The target is a response regulator from an unclassified Sphingopyxis.

Target sequence: MKRRILIIEDDPLIGLMLEELIEALGYASAGVVQRVETALDRVRVCDFDAVIIDVHLADGETSGPIAAALNAAAIPFLVSTGGFVKTPLPAWDGHPVLLKPFTRESLEAALENIGLTASQNSAATPADTASADQAPRSPAAG

Starting minibinder sequence: QKFKEYEKIEKSLDPKARKEFIRIIKFLSFLLAAIEDMSPEEAIRRLKRLEKKMRKYFKKSGNSEEDIEKMVSYFVDKIKEKLEEREKKKKQ

The predicted pose of the binder on its target:
């Protein structure tokens, strides 16, 4: 069963490249979303296992509100950035930050770091959805 | 920037396509890093899919077929050159 990754990226070409890369790693794309409003709708539905989120989005939007929503829903994510970040947001605490350009290996390690290491353990099939405030909203098992 | 070939192509593009071409250069660096540990066969397969999607994107964006061909061919050629370099180094 392939884990599904949502990509939040305002550049359509980078989005296409990220889809190819996660598929090379054995994951499935849950799609590419370019806008904060659409991303928040997707977080509410939560039909994916993890998120790759870009720091900056179109029209001066930033990913801060999305990261806050993902944390509140306990959905795992990693942050992708193209450069130096002067002021890291507290919403990123505990989540990997990958500097572009990154390799297939570094992306794989970051995804494993956020709990997509199902090949490493089967505990990703948890009944722990009974206590929702502690578990990531990783619905693959429940 | 190894920019003689790049600059020649850039100057030959309409202004709209030129903006897109600058973005291709940034994406080229990213893809070159991402394919470092892929087999040549996998990299070529993924490049073919990406090429089709790029052509659709540029056409939808209103670029001429001539400009699309210049931009996409540059991108594809640079990726293939990287893969050939990798194969030569493996013989060392």

All structures and binding effects here are inferred by computation, not measured.

## Candidate 1

Would you expect arginine in place of the binder's Phe30, with valine in place of Arg49, to destabilise the complex? Yes, it is predicted to be greatly destabilised.

Phe30 sits against the target's Met17, Leu18, Pro101 and Phe102, while Arg49 forms a salt bridge with target Glu20. Putting a charge in that nonpolar patch or losing the bridge could each be costly, but the variant cannot be placed reliably.

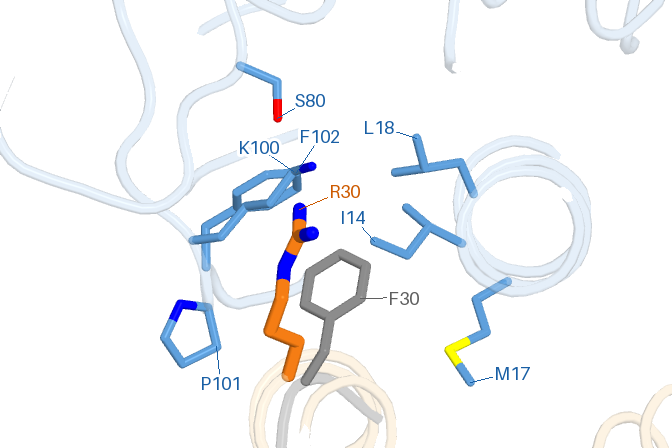
Arginine (orange) in place of binder Phe30 (gray), overlaid on the earlier pose, with target residues including Met17, Leu18 and Phe102 in blue. The close-ups each come from a single predicted structure, whose polar contacts are dashed; the text follows the consensus of the predictions, so the two can differ.

## Candidate 2

What is the expected outcome of lysine in place of the binder's Arg46? Probably diminished binding.

Arg46 pairs with the target's Glu20 and Glu23 and touches Ala24. Lysine keeps the charge but may span two acids less easily, though its binding position is too uncertain to tell.

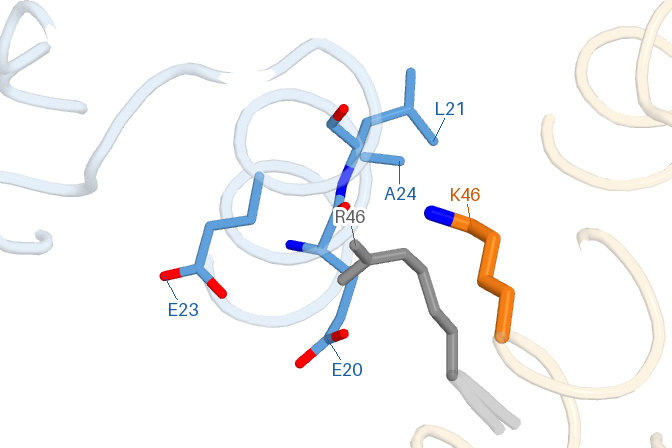
Lysine in place of binder Arg46, near target Glu20, Glu23 and Ala24.

## Candidate 3

Does lysine in place of the binder's Ala34 improve binding? No, it makes predicted binding worse.

Ala34 rests against target Leu21. Lysine instead reaches target Ala24 and Leu25, hydrogen bonding to the Ala24 backbone, while binder Met54 meets target Met17. These gains apparently do not offset putting a long, charged side chain at a nonpolar contact.

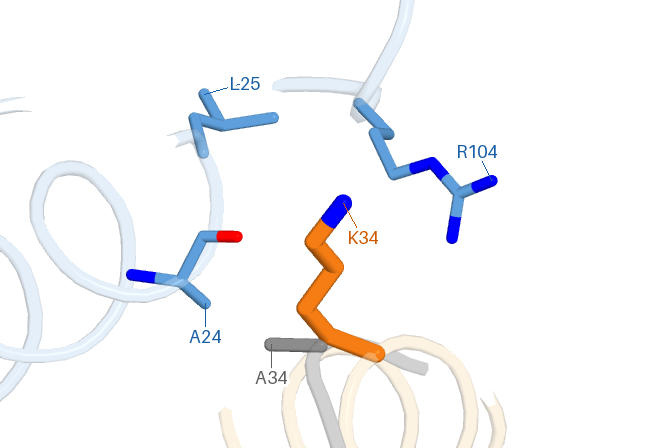
Lysine in place of binder Ala34, near target Ala24 and Leu25, with the old binder overlaid on the new pose.

## Candidate 4

What is the predicted binding consequence of histidine in place of the binder's Phe30, with valine in place of Ala34? None.

Histidine keeps the target's Met17 and Pro101, trading Leu18 and Phe102 for Ile14 and Lys100. Valine still meets target Leu21, although binder Leu50 loses target Met17. A ring and a compact nonpolar group may preserve enough of the fit. The starting design remains the best so far.

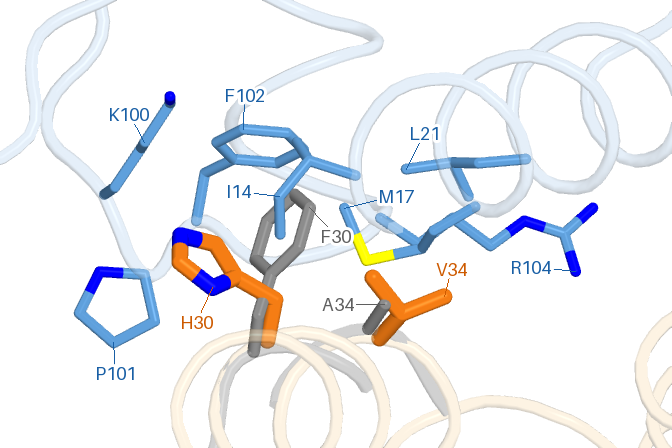
Histidine and valine in place of binder Phe30 and Ala34, near target Met17, Leu21 and Pro101.

## Candidate 5

What's the verdict on valine in place of the binder's Ser29, with arginine in place of Lys90? Favorable: stronger predicted binding.

Ser29 only grazes target Pro101, while valine and both residues at position 90 make no lasting target contact. The contacts do not explain the gain. Both substitutions are carried forward.

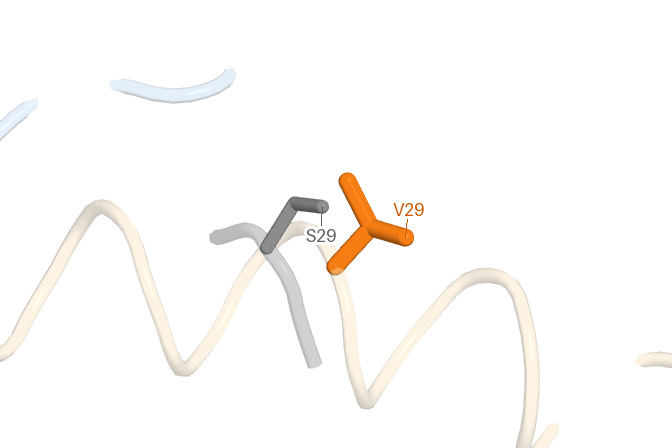
Valine in place of binder Ser29, with no target residue close enough to draw.

## Candidate 6

Would you expect lysine in place of the binder's Arg46, with tyrosine in place of Phe58, to destabilise the complex? Yes, it is predicted to be less stable than with the best design so far.

Lysine retains arginine's contacts with target Glu20 and Ala24, salt bridge included, and either ring at 58 touches target Leu13. The contacts reveal no cause, although lysine's earlier result makes it a suspect.

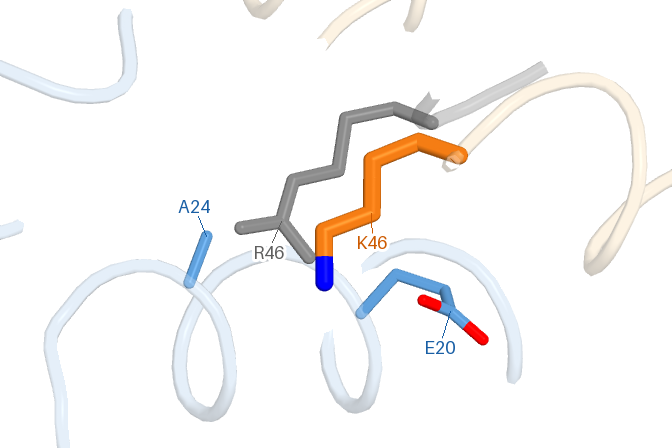
Lysine in place of binder Arg46, beside target Glu20 and Ala24.

## Candidate 7

What is the expected outcome of lysine in place of the binder's Glu42? Probably diminished binding.

Glu42 brushes target Arg104, whereas lysine finds no steady partner. The binder shifts, gaining contacts with target Leu13 and Ala24, but its Phe27 loses target Leu13 and its Phe30 loses target Ile14 and Met17. Repulsion from Arg104 may drive the move.

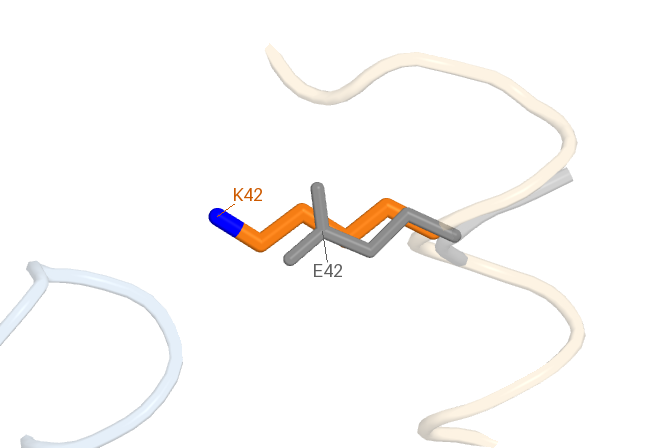
Lysine in place of binder Glu42, with the old binder overlaid on the new pose and no target residue within drawing range.

## Candidate 8

Does valine in place of the binder's Phe27, with phenylalanine in place of Arg46, improve binding? Yes, predicted binding improves greatly.

Phe27 touches the target's Leu13, Ile14 and Met17, and valine keeps only Leu13. Phe46 gives up the salt bridge but still lies against target Glu20 and Ala24, and adds Leu21. Binder Lys53 and Tyr57 gain packing with target Glu20 and Leu16, respectively.

Redistributing bulk may seat the binder better along the target helix, but neither substitution can be credited alone. Both are kept.

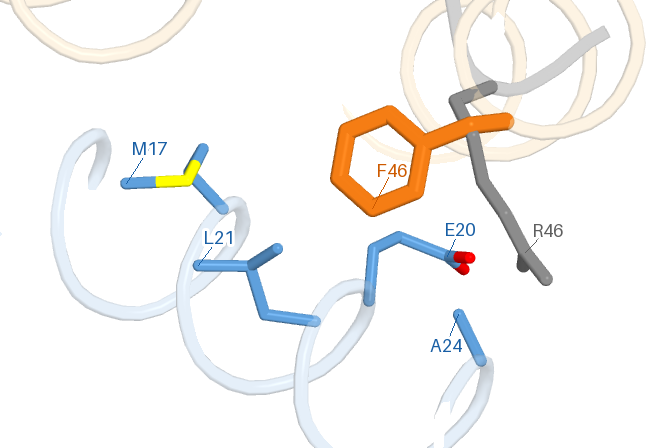
Phenylalanine in place of binder Arg46, near target Met17, Glu20, Leu21 and Ala24.

## Candidate 9

What is the predicted binding consequence of valine in place of the binder's Leu31? Improvement.

Both side chains only skim target Met17, but binder Phe46 now contacts that methionine and leaves target Ala24. The smaller valine may let the ring settle differently. This becomes the best design so far.

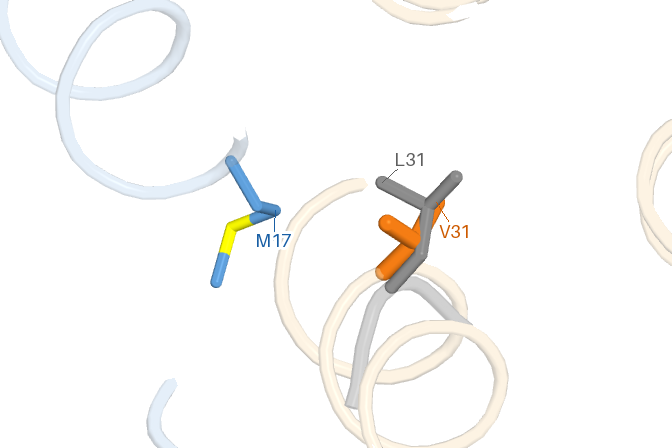
Valine in place of binder Leu31, near target Met17.

## Candidate 10

What's the verdict on arginine in place of the binder's Lys53, with alanine in place of Lys89? Indifferent: no real change in predicted binding.

Like lysine, arginine lies against target Leu16 and bridges to Glu19 and Glu20, so either long, positive side chain seems to serve. It adds packing with target Glu19, while binder Lys26 loses its bridge to target Asp11. Position 89 stays off the interface. Neither substitution is kept.

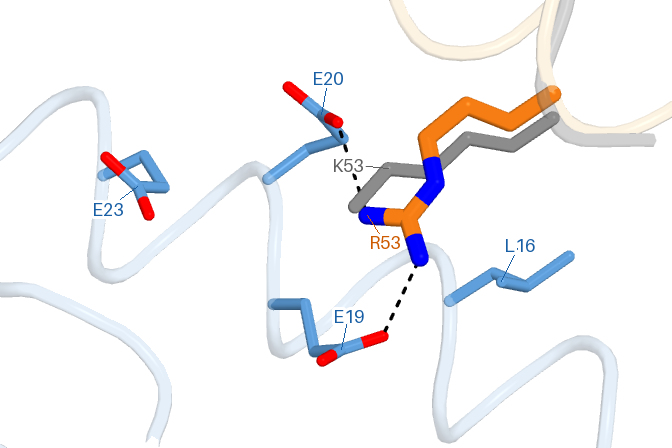
Arginine in place of binder Lys53, beside target Leu16, Glu19 and Glu20.

## Candidate 11

Would you expect leucine in place of the binder's Ala34, with isoleucine in place of Phe46, to destabilise the complex? Yes, the modelled complex is less stable.

Leucine keeps target Leu21 and adds Met17 and Thr103. Isoleucine, however, touches only target Ala24, giving up the ring's contacts with Met17, Glu20 and Leu21. Binder Phe30 and Tyr57 also lose some packing. Crowding at 34, poorer coverage at 46, or both could be responsible.

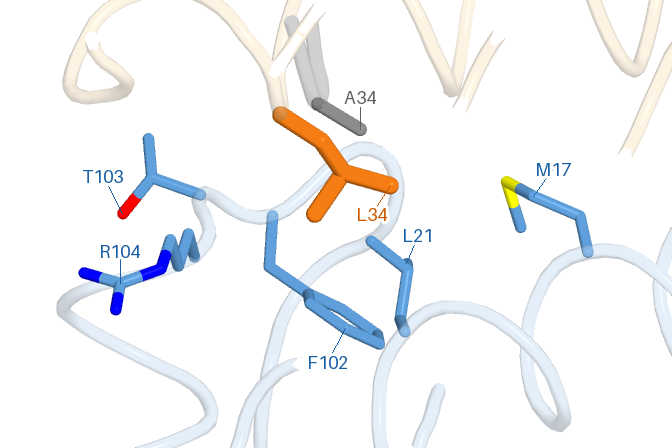
Leucine in place of binder Ala34, near target Met17, Leu21 and Thr103.

## Candidate 12

What is the expected outcome of glutamate in place of the binder's Arg23? Probably unchanged binding.

Arg23 only lightly touches the target's Asp11, Pro12 and Leu13. Glutamate brings a like charge near Asp11, perhaps tolerated because water screens it at the interface's edge. It is not carried forward.

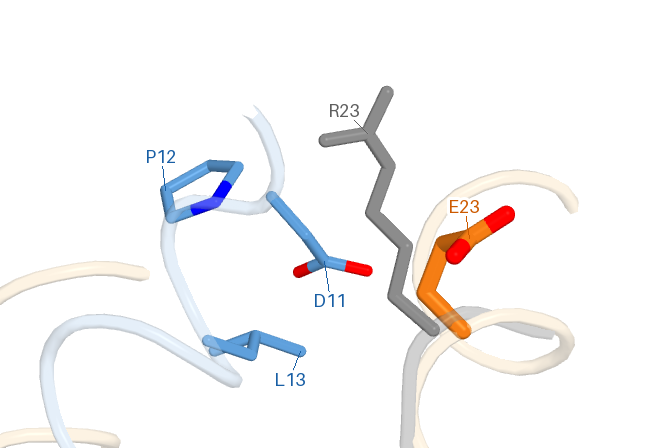
Glutamate in place of binder Arg23, near target Asp11, Pro12 and Leu13.

## Candidate 13

Does glutamine in place of the binder's Ala34, with phenylalanine in place of Met38, improve binding? No, it makes predicted binding worse.

Glutamine keeps target Leu21, reaches Thr103 and hydrogen bonds to the backbone of Phe102 and Arg104. In the binder's loop, Phe38 retains target Arg104 and adds Leu21 and Ala24. The added contacts do not explain the decline, though accommodating two larger groups may carry a cost.

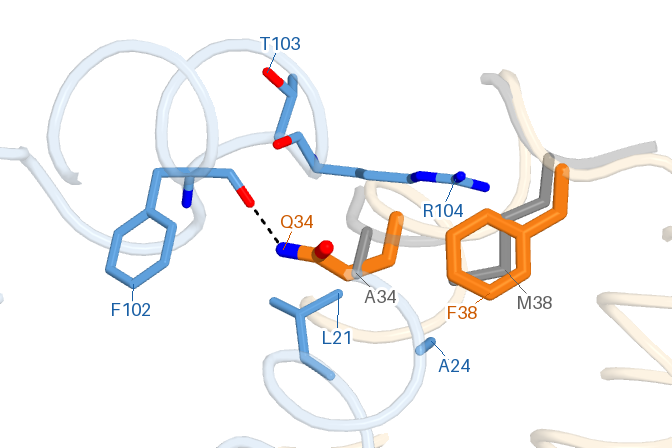
Glutamine and phenylalanine in place of binder Ala34 and Met38, near target Leu21, Thr103 and Arg104.

## Candidate 14

What is the predicted binding consequence of aspartate in place of the binder's Tyr57, with glutamate in place of Phe58? Decline, and a steep one.

The two rings cover the target's Pro12, Leu13 and Leu16. Aspartate keeps only Pro12, and glutamate makes no lasting contact. Binder Lys53 and Met54 pick up target Leu13, but packing with target Leu18 and salt bridges to Asp11 and Arg104 disappear. The acids probably make a poor cover for this nonpolar surface.

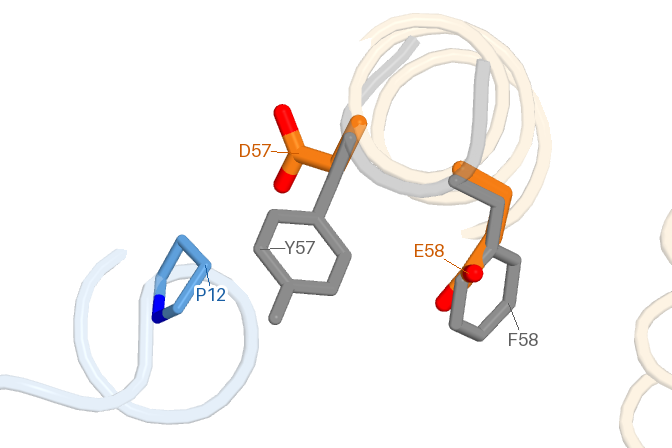
Aspartate and glutamate in place of binder Tyr57 and Phe58, with target Pro12 and the old binder overlaid on the new pose.

## Candidate 15

What's the verdict on alanine in place of the binder's Glu20, with tryptophan in place of Phe58? Indifferent: predicted binding hardly changes.

Binder position 20 grazes target Leu13 either way. Tryptophan takes over phenylalanine's contact with that leucine, suggesting room for a larger ring, and binder Val31 packs more closely with target Met17. Neither substitution is kept.

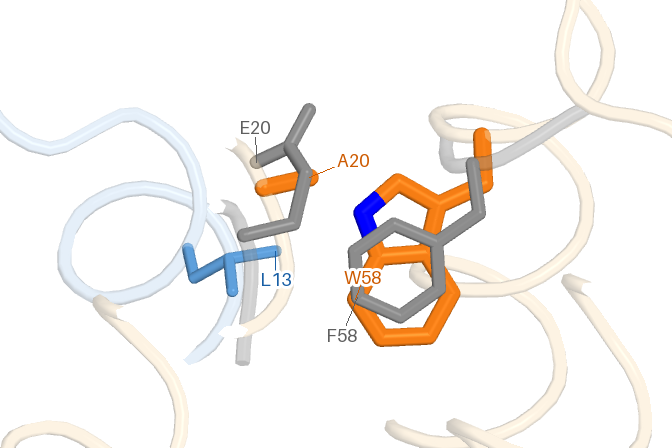
Tryptophan and alanine in place of binder Phe58 and Glu20, near target Leu13.

## Candidate 16

Would you expect glutamate in place of both Leu28 and Tyr57 of the binder to destabilise the complex? No, predicted stability stays about the same.

Position 28 has no steady target partner before or after. Glu57 keeps target Leu16 but loses Pro12 and Leu13. Binder Lys26 loses its bridge to target Asp11, and binder Phe30 loses target Leu18 and Phe102. Why this costs so little is unclear, but it suggests that candidate 14 suffers from more than losing Tyr57. Neither substitution is kept.

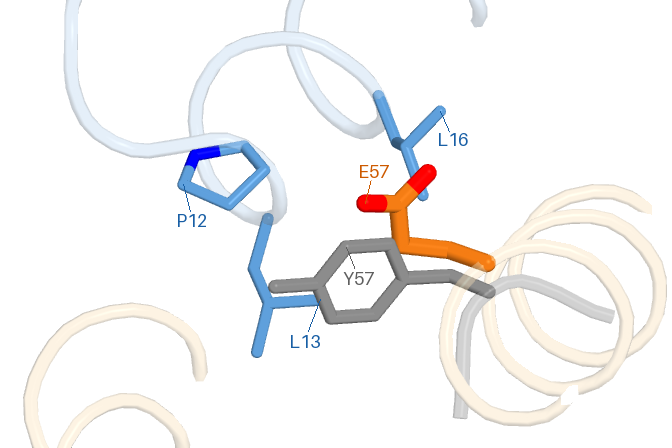
Glutamate in place of binder Tyr57, near target Pro12, Leu13 and Leu16.

## What this target wants

Candidate 9 is the best overall, with a confidently modelled interface and far better predicted binding than the start. It carries valine in place of Phe27, Ser29 and Leu31, phenylalanine in place of Arg46, and arginine in place of Lys90.

Final sequence: QKFKEYEKIEKSLDPKARKEFIRIIKVLVFVLAAIEDMSPEEAIRFLKRLEKKMRKYFKKSGNSEEDIEKMVSYFVDKIKEKLEEREKKRKQ

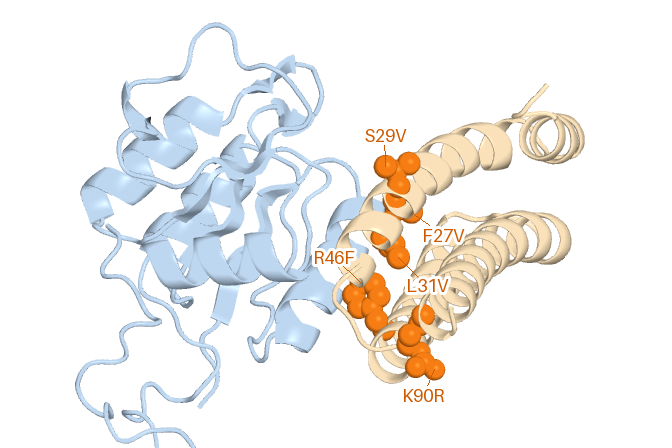
The final complex, with the target pale blue, the binder pale orange and the substituted side chains as orange spheres.

The predictions favor nonpolar coverage of the target helix from Pro12 to Leu21 and the nearby loop at Pro101 and Phe102. Binder rings at 30, 46 and 58 supply much of it, with Phe46 favored alongside compact valines at 27 and 31, and a small alanine at 34. Tyr57 extends the coverage but appears replaceable.

Around this core, the favored model matches charges: binder Lys26 with target Asp11, binder Lys53 with target Glu19 and Glu20, and binder Asp37 and Glu42 with target Arg104.

The predictions argue against lysine at binder positions 34, 42 or 46. Paired substitutions also caution against arginine at 30, groups larger than valine at 34, and acids at 57 and 58 together.